A glycine in a short loop, set between a helix and a strand, marked the site on the target, the protein component of ribonuclease P from Negativicoccus succinicivorans. The binder was a nanobody. All structures and binding outcomes below were computed, and none was measured.

Target sequence: MHELKKADRITQGYEYRRVYQHGRAVIANRLVLYVLPRQGEPTRVGFVTGKKVGNAVARNRARRLLREAYRLHRPQLKPGYHLVLVGRKRLAQASYAEAERDLLYVLRRAKLLQC

Starting nanobody: QVQLVESGGGLVQAGGSLRLSCAASGRFDSILAMAWFRRAPGKEREFVAAINFFVDFVWYTDSVKGRFTISRDHAKNTVSLQMNSLRPEDTAVYYCAANMAGGLREEWMDSWGQGTRVTVSA

This is the structural model for those sequences.
Amino acid sequence: MHELKKADRITQGYEYRRVYQHGRAVIANRLVLYVLPRQGEPTRVGFVTGKKVGNAVARNRARRLLREAYRLHRPQLKPGYHLVLVGRKRLAQASYAEAERDLLYVLRRAKLLQC
Amino acid sequence: QVQLVESGGGLVQAGGSLRLSCAASGRFDSILAMAWFRRAPGKEREFVAAINFFVDFVWYTDSVKGRFTISRDHAKNTVSLQMNSLRPEDTAVYYCAANMAGGLREEWMDSWGQGTRVTVSA
Repeated sequence: MHELKKADRITQGYEYRRVYQHGRAVIANRLVLYVLPRQGEPTRVGFVTGKKVGNAVARNRARRLLREAYRLHRPQLKPGYHLVLVGRKRLAQASYAEAERDLLYVLRRAKLLQC
Repeated sequence: QVQLVESGGGLVQAGGSLRLSCAASGRFDSILAMAWFRRAPGKEREFVAAINFFVDFVWYTDSVKGRFTISRDHAKNTVSLQMNSLRPEDTAVYYCAANMAGGLREEWMDSWGQGTRVTVSA
């Protein structure tokens, strides 16, 4: 699987609100992972970068970093979750390796990796 | 550990307003969200409002929508609850709570304040 498809994403505002309200979070330096169990469903993800990350260029770069790190590790994720990855202020200046390190940290802490 | 101190409670007539404040100290850089809960006489503690520190989301229980406003002051590490158009049914002890790892459910709150009493007279 080379890309995140529409079916791999959460797309509706109520889905994001449900994850924030009922899910748990794991905080890293450059990002936050929210996790909501959804038994019997494939794992889906949303990406959020707010104004605190910076201007439009910075937010687009931060979102691309989140998407690429997630996409490359998606095959190793357990099914049955709705996820939201929130970029923090420091993500805009991060290398890919730093973003990937923080992503792996939160995925391990949330016990989302099959391996 | 995060320490939470509420202030601003008191006696007010129906239709009046109060502003509650909650100051956080200690390891507040790990706070995910802060919330207000309340316990009315003879009832269980219930969720009132919450504010997320990482996304632009606030939540209100239905009975307070349009009357209460939760806000955050980043410079002072405080969260406030502006309570307008108060009703006798809003009489309760109001508790501030902070969450560092879970959702907004009462059992997932990591730190609690001691509470501040709000009495709304007819």

Each mutant was made from the best design so far, the incumbent, and ranked against it. Numbering ran sequentially along each chain, not by an antibody scheme.

## Histidine at 104

Histidine in place of Leu104, in the binder's CDR3 loop, ranked far worse. The leucine had rested against target Gln21, and their backbones had shared a hydrogen bond. The mutant could not be placed reliably on the target. Histidine offers the same backbone groups, so its more polar, rigid side chain was the likely difficulty.

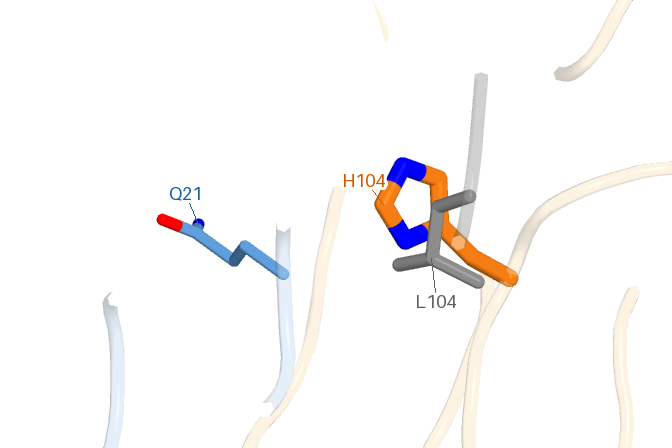
Histidine (orange) in place of Leu104 (gray), with target Gln21 (blue). The close-ups each come from a single predicted structure, whose polar contacts are dashed; the text follows the consensus of the predictions, so the two can differ.

## Isoleucine at 54, serine at 57

A CDR2 mutant with isoleucine in place of Phe54 and serine in place of Phe57 ranked better and became the incumbent. Phe54 had lain against target Ile27, Val32 and Arg88, whereas Ile54 met Val32, Tyr34 and Val86, a largely nonpolar strand surface. Phe57 had covered target Arg17 and Tyr20, but Ser57 only grazed Arg17. Elsewhere, the backbone of binder Val58 gained a hydrogen bond to Arg17, and binder Leu32 left target Ala25 and Tyr34. Neither swap could be credited alone.

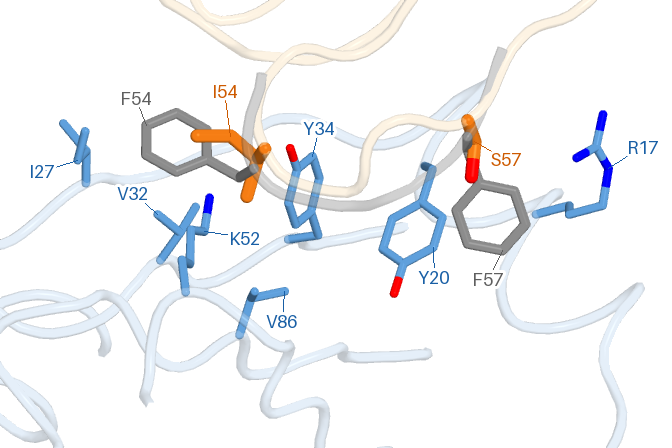
Isoleucine and serine in place of Phe54 and Phe57, with target Arg17, Tyr20, Ile27, Val32, Tyr34 and Val86.

## Threonine at 110

With threonine in place of Asp110 in CDR3, the design ranked better, and the swap was kept. Neither residue held a steady contact with the target, and binder Ile54 lost its packing against target Tyr34. The swap removed a negative charge, but the contacts did not explain the gain.

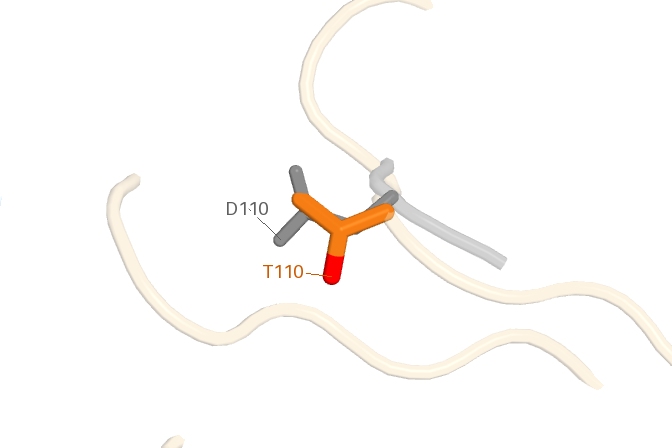
Threonine in place of Asp110, with no target residue near enough to draw.

## Serine at 108

Serine in place of Trp108 in CDR3 ranked far worse. The broad indole ring had lain over target Gly23 and Arg24, and the mutant yielded no trustworthy arrangement of the complex. Serine was probably too small to cover that surface.

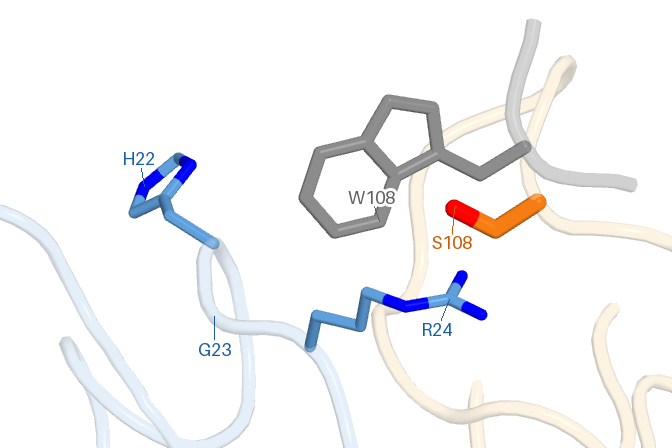
Serine in place of Trp108, beside target His22, Gly23 and Arg24.

## Isoleucine at 101

The mutant with isoleucine in place of Ala101 in CDR3 ranked better and took over as incumbent. Alanine had only brushed target Arg24 and Ala25, while isoleucine made a main-chain hydrogen bond with Ala25, as seen in the starting design. Its branched side chain favors an extended backbone and may have steadied the loop against the target strand.

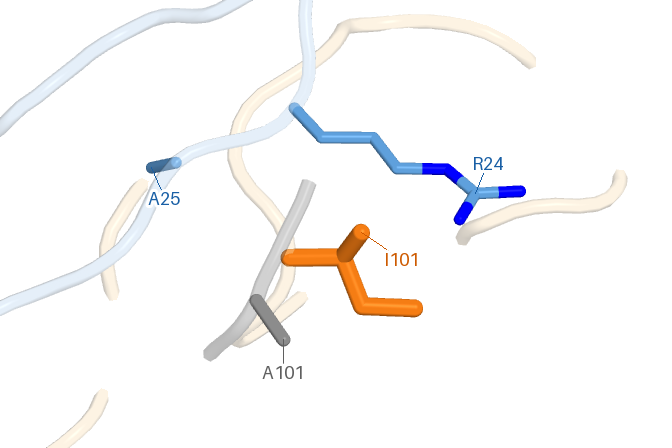
Isoleucine in place of Ala101, with target Arg24 and Ala25.

## Glutamine at 102

Glutamine in place of Gly102, the next CDR3 residue, ranked far worse. Glycine had sat lightly against target Tyr20, Gly23, Ala25 and Tyr34. No dependable placement emerged for the mutant, which suggested too little room for a long polar side chain.

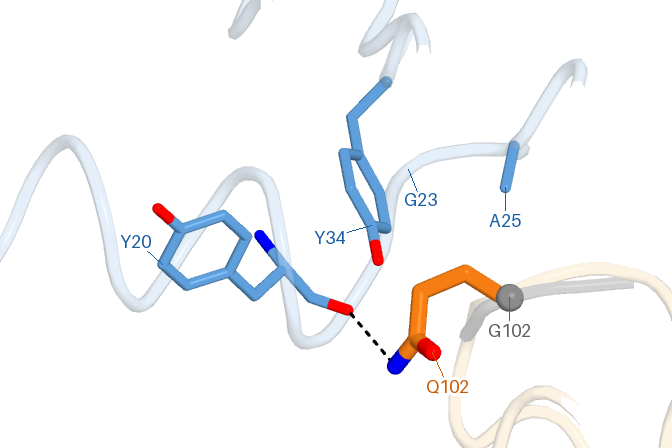
Glutamine in place of Gly102, among target Tyr20, Gly23, Ala25 and Tyr34.

## Valine at 102

Valine in place of Gly102 also ranked far worse. The glycine's light contacts again gave way to an uncertain complex. Since both a polar and a nonpolar replacement failed, the position probably depended on glycine's small size or backbone freedom.

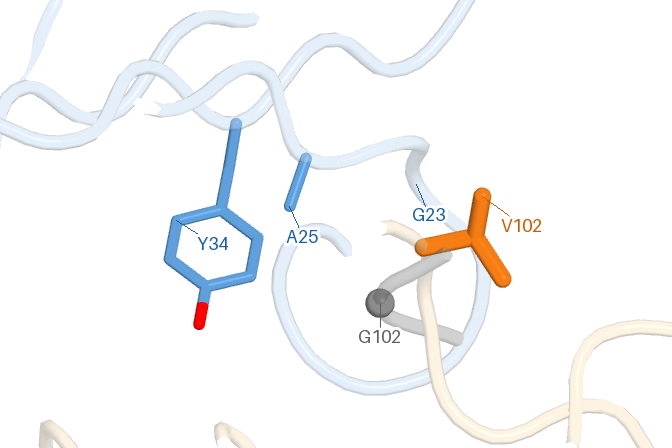
Valine in place of Gly102, near target Gly23, Ala25 and Tyr34.

## Tryptophan at 32

In CDR1, tryptophan in place of Leu32 ranked far worse. The incumbent's leucine leaned on target Ile27, a pairing of two aliphatic side chains. The mutant had no reliable position on the target, perhaps because the bulky ring crowded that spot.

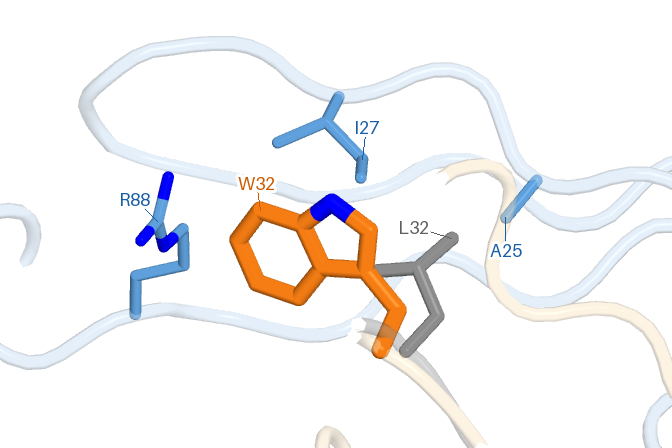
Tryptophan in place of Leu32, with target Ala25, Ile27 and Arg88.

## Phenylalanine at 109

Phenylalanine in place of Met109 in CDR3 ranked better and was carried forward. Neither side chain touched the target consistently, but binder Trp59 gained a hydrogen bond to target Gln21. The ring may have acted indirectly, by changing the packing within the nanobody.

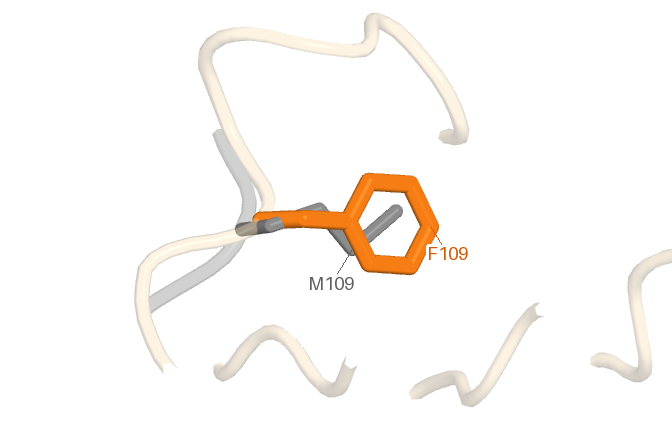
Phenylalanine in place of Met109, with no target residue close enough to show.

## Serine at 56

With serine in place of Asp56 in CDR2, the mutant ranked about the same, and the incumbent stayed. Aspartate had only skimmed target Lys52, and serine made no lasting contact. Despite their opposite charges, the aspartate and lysine apparently contributed little as a pair.

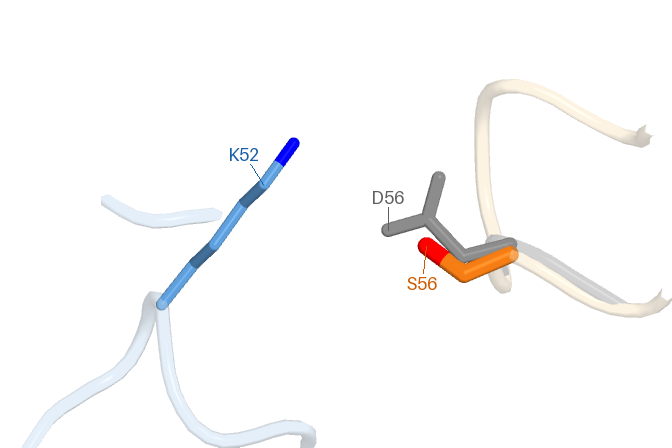
Serine in place of Asp56, with target Lys52.

## Asparagine at 105

Asparagine in place of Arg105 in CDR3 ranked roughly level with the incumbent and was not kept. A glancing contact with target Gln21 was exchanged for a hydrogen bond to target His22. Such a bond may gain little when both partners must give up bonds to water.

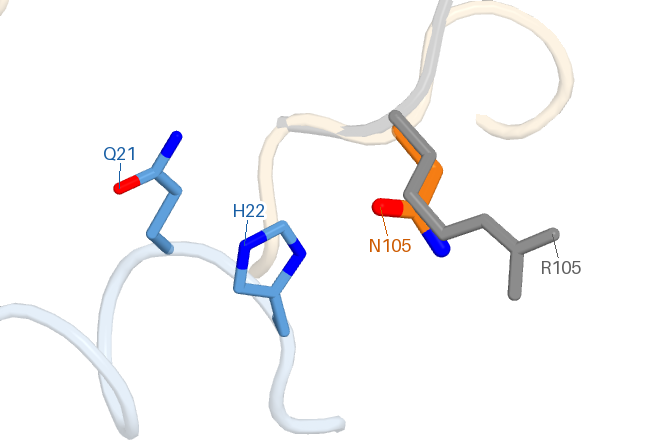
Asparagine in place of Arg105, near target Gln21 and His22.

## Tyrosines at 59 and 108

Tyrosine in place of both Trp59 in CDR2 and Trp108 in CDR3 left the ranking about unchanged, so the tryptophans stayed. Tyr59 still met target Arg17 and Gln21 but lacked the tryptophan's packing against Tyr20 and hydrogen bond to Gln21. Trp108 had covered target His22, Gly23 and Arg24, whereas Tyr108 kept Arg24 and hydrogen-bonded to the His22 backbone.

The backbone of binder Gly102 also gained a hydrogen bond to target Tyr34, and binder Arg105 gained packing and a hydrogen bond with target His22. Gains and losses plausibly offset each other. Set beside the serine result, this suggested that position 108 needed a sizeable ring, though not necessarily tryptophan.

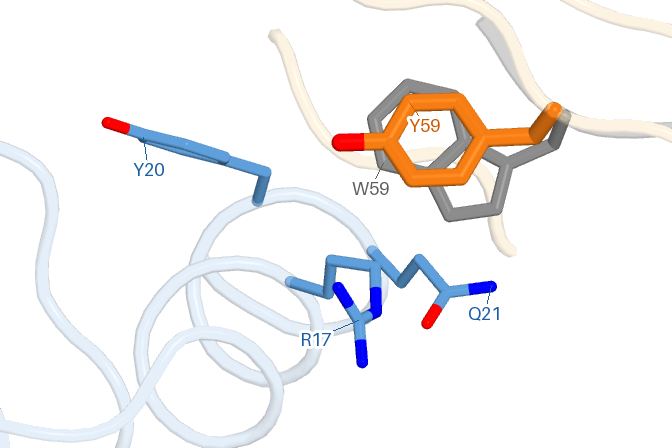
Tyrosine in place of Trp59, with target Arg17, Tyr20 and Gln21.

## Glycine at 55

Glycine in place of Val55 in CDR2 ranked far worse. Valine had nestled against target Tyr20 and Val86, and glycine kept no steady contact. Binder Ile54 picked up Tyr20 but lost target Val32. The hydrogen bond from binder Asn52 to target Tyr34 disappeared, as did the packing of binder Ile101 against target Arg24. Removing one small hydrophobic side chain thus appeared to unsettle both loops.

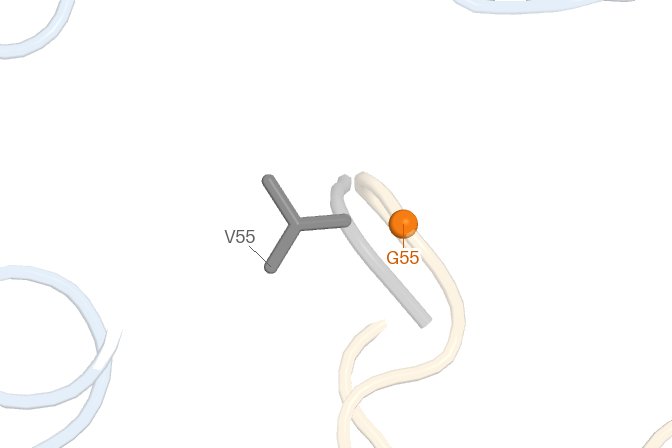
Glycine in place of Val55, with the old binder laid onto the new pose and no target residue near enough to draw.

## Glutamate at 56, isoleucine at 103

The mutant combining glutamate in place of Asp56 with isoleucine in place of Gly103 ranked far worse. Asp56 had scarcely reached target Lys52, while Gly103 in CDR3 had shared a backbone hydrogen bond with target Gly23. The new complex was too uncertain to read. Crowding at 103 was a plausible cause, but neither swap was tested alone.

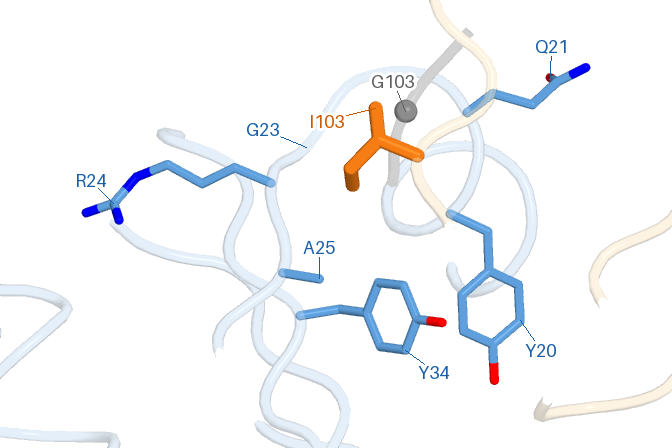
Isoleucine in place of Gly103, among target Tyr20, Gln21, Gly23, Arg24, Ala25 and Tyr34.

## Aspartate at 103

Aspartate in place of Gly103 ranked far worse. It kept the backbone bond with target Gly23 and added packing against target His22. However, binder Trp108 lost its hold on both residues, and binder Trp59 lost its hydrogen bond to target Gln21. The added side chain seemed to make its own contact at the expense of more useful ones.

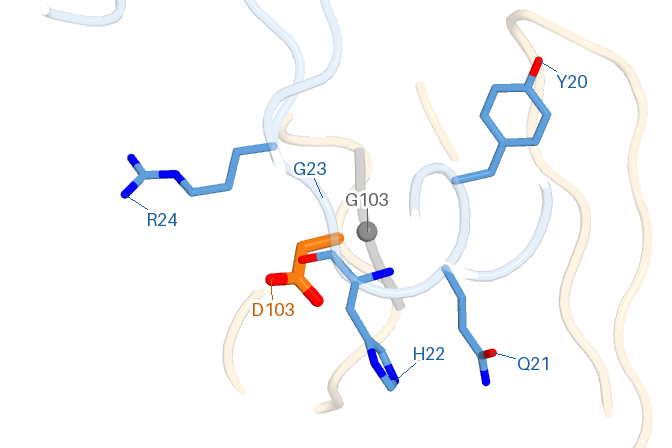
Aspartate in place of Gly103, with target Tyr20 through Arg24.

## Tryptophan at 54

With tryptophan in place of Ile54, the design ranked worse. Isoleucine had engaged target Val32, Tyr34 and Val86, whereas tryptophan lay on Ile27, Val32 and Arg88, as the original phenylalanine had. Binder Leu32 gained packing against target Ala25, and binder His74 a hydrogen bond to target Lys52, but binder Trp59 lost its bond to target Gln21. Aromatic rings apparently fitted the patch by Tyr34 and Val86 less well than a compact, branched side chain.

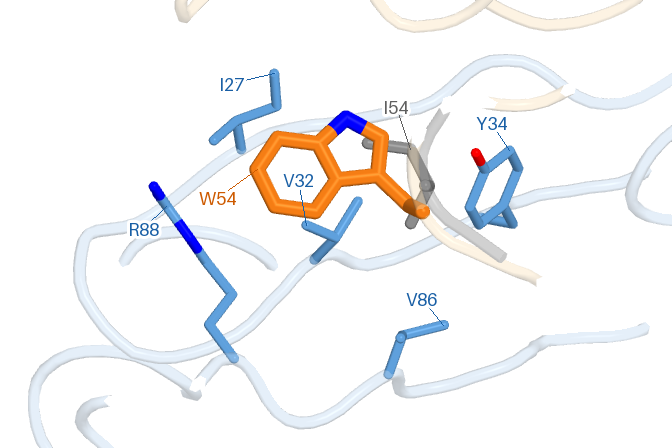
Tryptophan in place of Ile54, with target Ile27, Val32, Tyr34, Val86 and Arg88.

## The final design and the target's preferences

The best design was the incumbent established by the swap at 109. It carried Ile54, Ser57, Ile101, Phe109 and Thr110, ranked far better than the start, and had a confidently predicted interface.

Final nanobody: QVQLVESGGGLVQAGGSLRLSCAASGRFDSILAMAWFRRAPGKEREFVAAINFIVDSVWYTDSVKGRFTISRDHAKNTVSLQMNSLRPEDTAVYYCAANMIGGLREEWFTSWGQGTRVTVSA

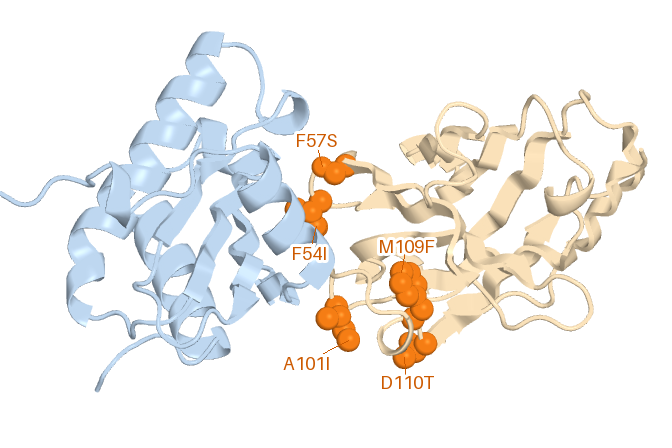
The whole final complex, with the target pale blue, the binder pale orange and side chains that differ from the start as orange spheres.

The predictions favored a CDR3 that ran backbone to backbone along the target, with binder Ile101, Gly103 and Leu104 hydrogen-bonded to target Ala25, Gly23 and Gln21, respectively. This stretch did best with aliphatic side chains at 101 and 104, glycines at 102 and 103, and an aromatic ring at 108 over target Arg24. Phenylalanine at 109 and threonine at 110 were preferred without steady target contact.

In CDR2, they favored branched hydrophobic residues at 54 and 55 against target Tyr20, Val32, Tyr34 and Val86. The best designs also retained an aromatic residue at 59 against the target helix, and the final one had hydrogen bonds from binder Asn52 to target Tyr34 and from the binder Val58 backbone to target Arg17. The predictions argued against adding side chains at binder positions 102 or 103, placing tryptophan at 32 or 54 or histidine at 104, and stripping the bulk from 55 or 108.